Engineer: This site mixes exposed aromatic and methionine side chains with charged arginines, so a binder has to cover greasy surface while accommodating charge. The target is an ASCH domain-containing protein from Eubacteriales: MKAITIRQPWASLIVSLDQNGRPLKSVETRSWKTGYRGPLAIHAGKFRPDMFFMGMNGKKMDIFAEAGLHGDNDILNLPYGAVIGKVTLVDCLPLEELAGYALDTPRERAFGNWSPGRYGWILSNPILFEKPIPARGKQGIWDWAPEEM

The starting minibinder has 91 residues: DEREELEEKFKNFVRAFLSDIEDDPTNLDEFEDEIIDLVDFFINFATYLKENFGSKTLPFEFDFGDKYDVRIEVSDDEDGGATAKQEIKEK

How do they meet?

Analyst: All structures and outcomes here are computed rather than measured, and real binding may differ. The binder's first helix lays F13 and F17 against target F47, while its second brings D33 to target S31 and R118. Binder D20 and E34 form salt bridges with target R7. Each step changes the parent, the best design so far.

Engineer: Which should bind more tightly, E30Y or the parent?

Analyst: Neither; they are predicted to be equivalent. In helix 2, glutamate only grazes target Q139, while tyrosine rests against W32, Q139 and G140. The added contact brings no clear benefit, so the parent stays.

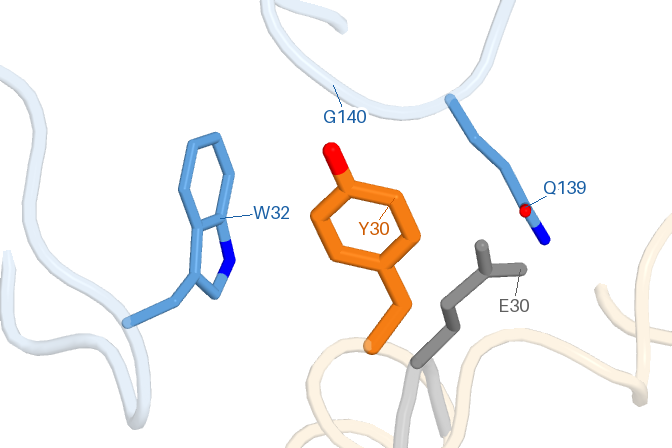
E30Y beside target W32, Q139 and G140, with the old side chain gray, the new one orange and target residues blue. The close-ups each come from a single predicted structure, whose polar contacts are dashed; the description keeps to bonds found in a majority of the models.

Engineer: Can I order A16P without worrying about losing binding?

Analyst: No, predicted binding drops sharply. Alanine lightly touches target F47, and the proline variant cannot be placed reliably. Proline lacks a backbone amide hydrogen and probably disrupts helix 1.

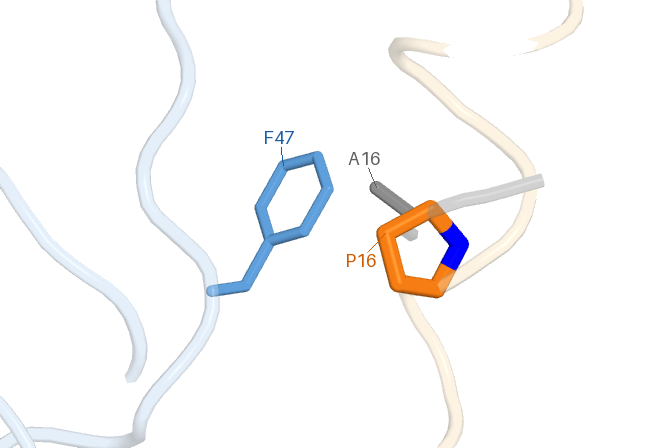
A16P near target F47.

Engineer: Assess whether D37H/D40N damages binding.

Analyst: It does; predicted binding suffers. In helix 2, position 37 trades a glancing contact with target R7 for one with W10, while 40 has no consistent partner either way. Removing two acids near an arginine-bearing site may matter, but neither change is isolated.

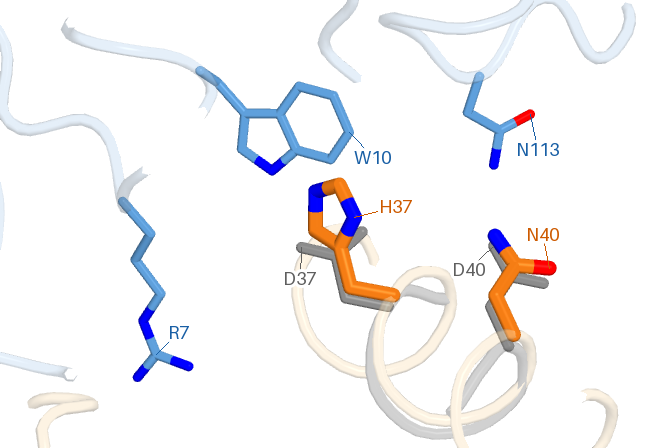
D37H/D40N with target R7, W10 and N113.

Engineer: Might E30H bind more poorly?

Analyst: No; similar binding is expected. Histidine lies against target W32 and Q139, where glutamate only brushes Q139. As with tyrosine, a ring here is not enough to displace the parent.

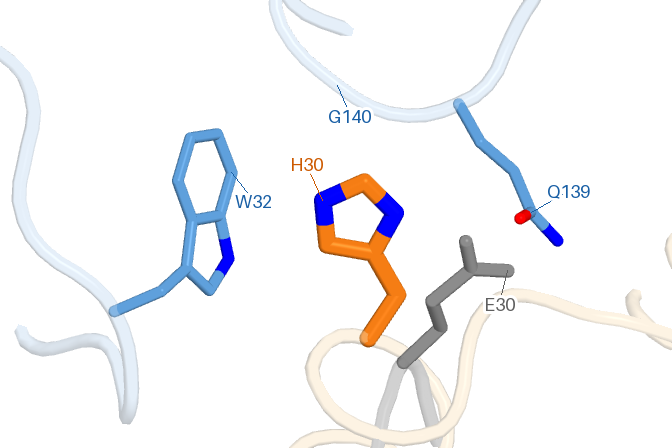
E30H beside target W32, Q139 and G140.

Engineer: Compare F17L/E32Q with the parent: which binds more tightly?

Analyst: Neither, by prediction. Leucine keeps phenylalanine's contacts with target R7 and F47, suggesting the ring is dispensable. In helix 2, position 32 loses a faint touch on target S31, and binder D37 gains a salt bridge to R7.

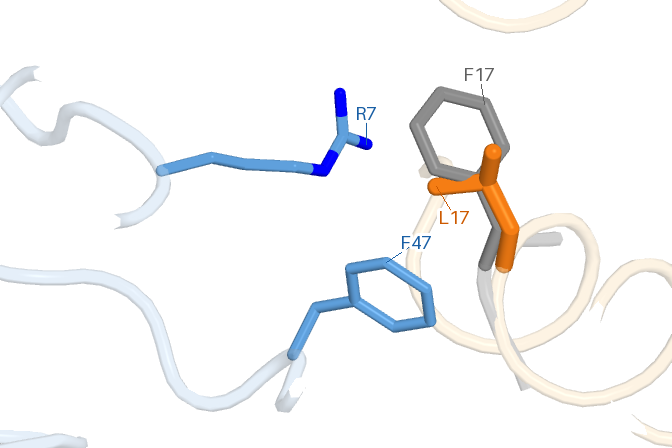
F17L against target R7 and F47.

Engineer: Is T47Y safe to order?

Analyst: Yes, binding is expected to hold steady. Both side chains only skim target G55 from helix 2, so the extra bulk finds little to hold.

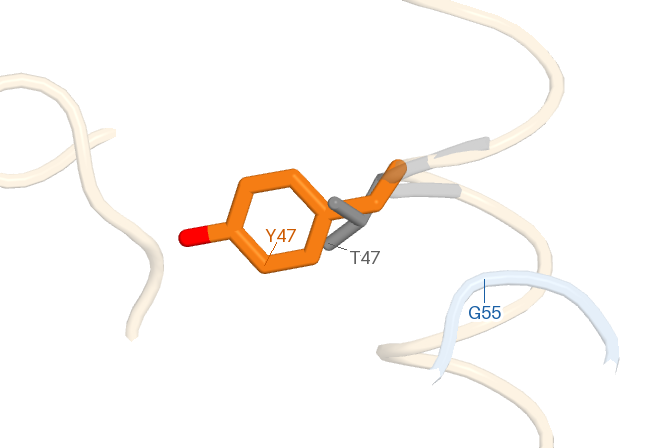
T47Y near target G55.

Engineer: Does D23E/D24Q damage binding?

Analyst: It doesn't; predicted binding improves, and this becomes the parent. In the binder's loop, the backbone hydrogen bond to target Q139 shifts from 24 to the previously unengaged 23, and binder I36 gains contact with target R118. The loop may sit better, though neither change can take sole credit.

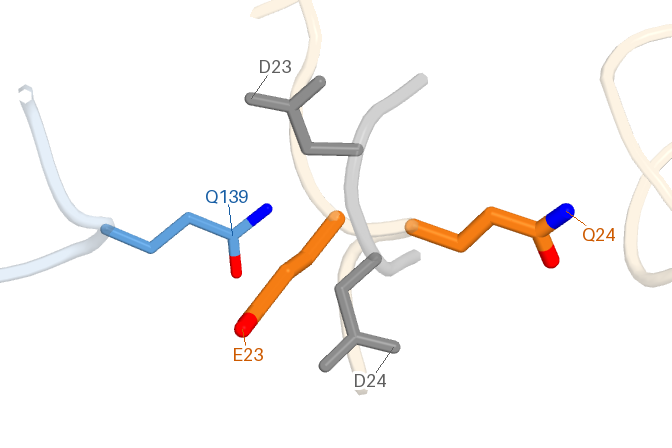
D23E/D24Q beside target Q139.

Engineer: Should I expect poorer binding from I21V?

Analyst: No; modelled binding is similar. Shortening this helix 1 residue keeps a marginal contact with target R7 and drops one with Q139. Binder E23 exchanges its Q139 hydrogen bond for a salt bridge to target K46, perhaps an even trade.

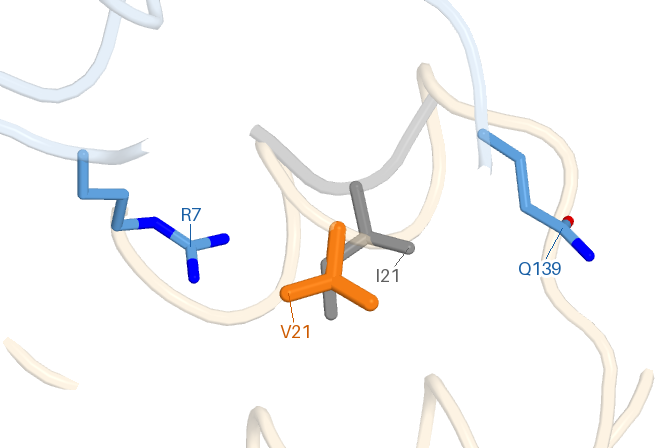
I21V with target R7 and Q139.

Engineer: Between E22D and the parent, which binds better?

Analyst: They look equivalent in the predictions. Glutamate in helix 1 bridges to target K46 and R136, whereas the shorter aspartate merely brushes K46 and the stretch from G137 to Q139. Binder D29 picks up target S31.

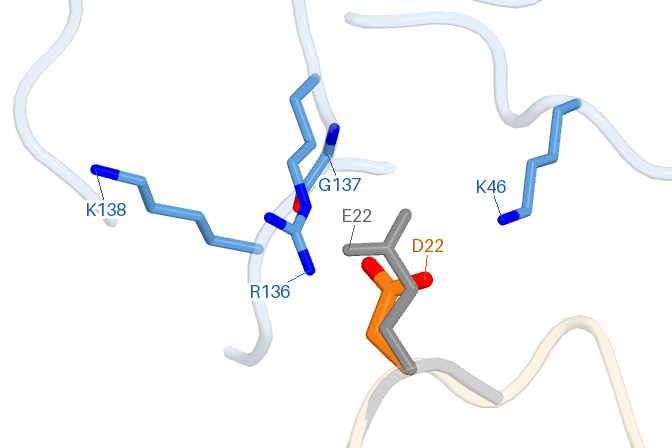
E22D with target K46, R136, G137 and K138.

Engineer: Can I order E22Q without losing binding?

Analyst: Yes, predicted binding holds. Neutral glutamine gives up both salt bridges and finds no lasting partner. Those pairs apparently contribute little, perhaps because water competes for the charges.

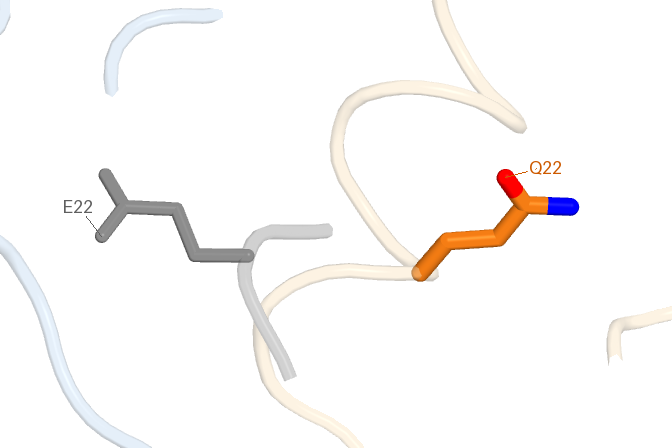
E22Q, with the old binder overlaid on the new pose and no target residue close enough to draw.

Engineer: Assess whether F10I harms binding.

Analyst: It doesn't; computed binding is stable. Phenylalanine in helix 1 sits against target M51, which isoleucine scarcely reaches. Binder F13 also covers M51, possibly cushioning the loss.

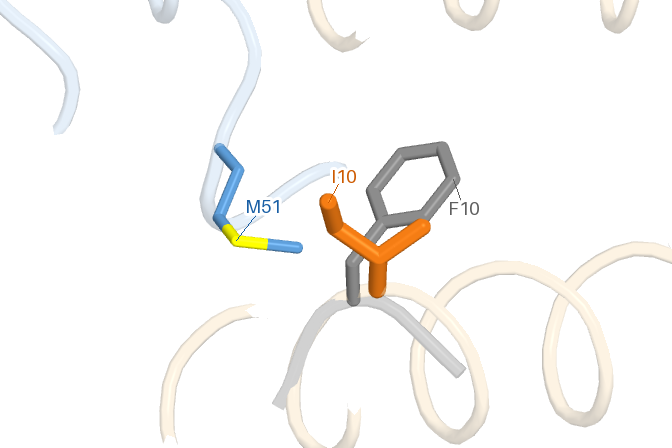
F10I near target M51.

Engineer: Might F13M weaken binding?

Analyst: No; the prediction is about level, so the parent stays. Methionine retains target F47, P49 and M51, losing D50, while binder F41 gains F47. A flexible hydrophobic chain seems able to replace the ring.

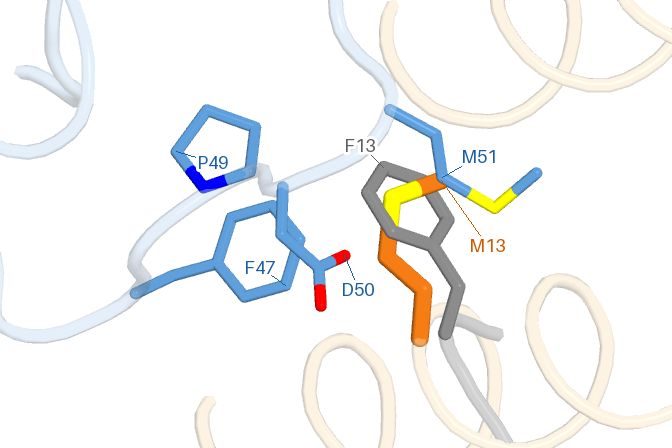
F13M against target F47, P49, D50 and M51.

Engineer: Which binds more tightly, E30M/D37E or the parent?

Analyst: The variant is predicted to, and it becomes the parent. Position 30 goes from grazing target Q139 to lying against W32 and G140. Position 37, previously just touching target W10, now hydrogen-bonds to it and forms a salt bridge with R7. Nonpolar packing and longer reach could both help, but they arrive together.

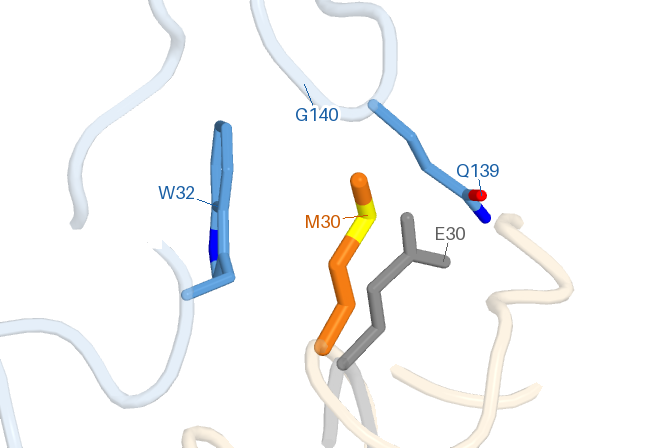
E30M beside target W32, Q139 and G140.

Engineer: Could I order F13Y/D40N and keep binding?

Analyst: No, binding is expected to drop. Tyrosine keeps phenylalanine's partners, but position 40 loses its slight contact with target N113. Binder I36 also lets go of target N113 and R118, and binder M30 of target G140. D40N now appears in two losing pairs, which is suggestive, though the new hydroxyl could also cost something.

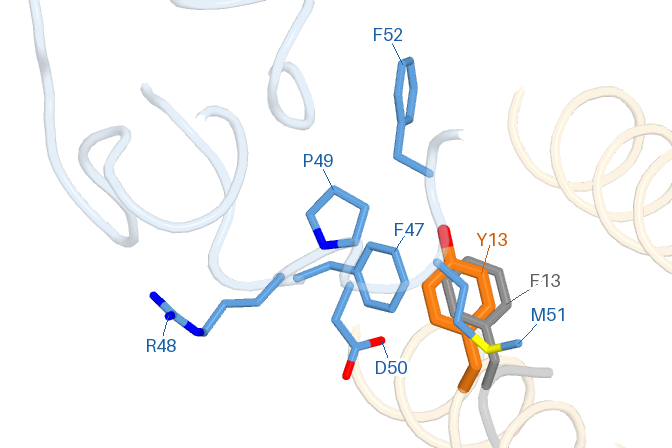
F13Y among target F47, P49, D50, M51 and their neighbors.

Engineer: Does E37F hurt binding?

Analyst: It doesn't; modelled binding improves, and the change is carried forward. Phenylalanine gives up the salt bridge and hydrogen bond to nestle against target R7, W10 and F47. Two aromatic rings and arginine's flat charged group plausibly suit a ring, while binder D20 and E34 still pair with R7. Binder D29 and E32 also gain contact with target S31.

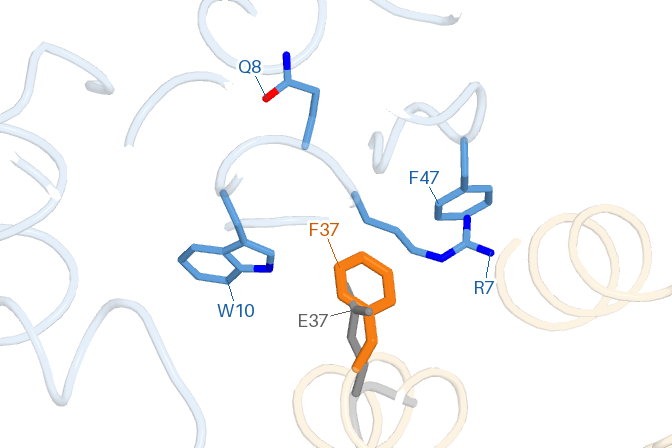
E37F with target R7, Q8, W10 and F47.

Engineer: Might I21V/P25G bind more poorly?

Analyst: Yes, poorer binding is expected. Position 21 grazes target R7 either way, but the loop proline rests on target Q139, which glycine hardly meets. Some contacts with target S31 also disappear. Since I21V alone is neutral in an earlier parent, a loosened loop is the likelier cause.

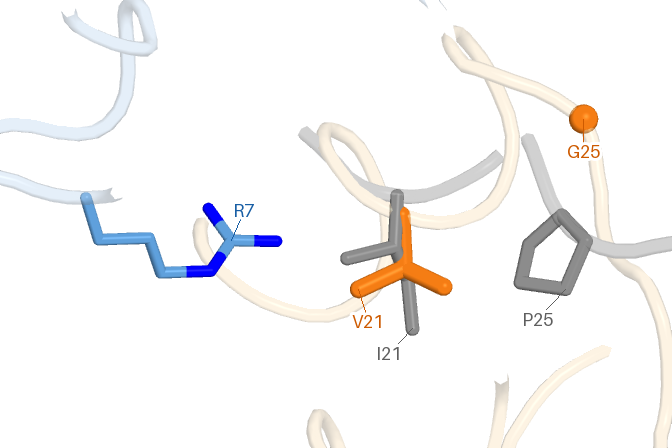
I21V/P25G near target R7, with the old binder overlaid on the new pose.

Engineer: Compare P25G/M30E with the parent: which binds better?

Analyst: The parent does, by prediction. Glycine again gives up proline's packing on target Q139, and binder D29 and E32 lose target S31. Glutamate keeps methionine's contact with target W32 and adds a salt bridge to target R30 and a hydrogen bond to the G140 backbone, yet the pair still loses. P25G is the recurring suspect, but never appears alone.

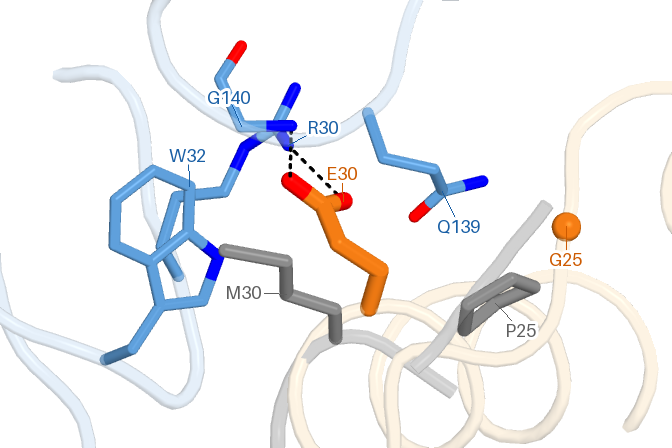
P25G/M30E with target R30, W32, Q139 and G140.

Engineer: Which design comes out best overall?

Analyst: The one carrying D23E/D24Q/E30M/D37F relative to the start. It is predicted to bind far better, with a confidently modelled interface: DEREELEEKFKNFVRAFLSDIEEQPTNLDMFEDEIIFLVDFFINFATYLKENFGSKTLPFEFDFGDKYDVRIEVSDDEDGGATAKQEIKEK

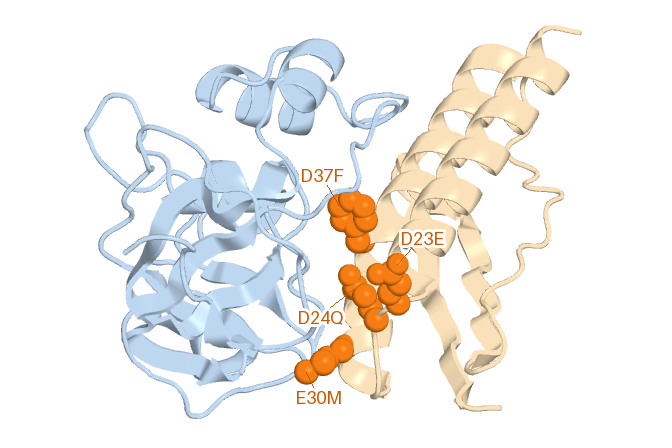
The final complex, with the target pale blue, the binder pale orange and side chains that differ from the start as orange spheres.

Engineer: What does this target want from a binder?

Analyst: The predictions favor hydrophobic packing bordered by acids. The clearest preference is phenylalanine at binder 37, against target R7, W10 and F47. Binder 13 and 17 cover the F47 patch, where methionine and leucine, respectively, also seem acceptable. Binder F41, F45 and Y48 extend the packing toward target F52 and M54, while D20, E34 and D33 pair with target R7 and R118, although these six are never varied.

The predictions also favor binder M30 against target W32 and the E23/Q24 loop near target Q139, with both preferences resting on paired changes. They argue against proline at 16 in helix 1 and, less certainly, against glycine at 25 or asparagine at 40. Extra contact alone is a poor guide, since neither rings at 30 nor salt bridges from 22 make a clear difference to predicted binding.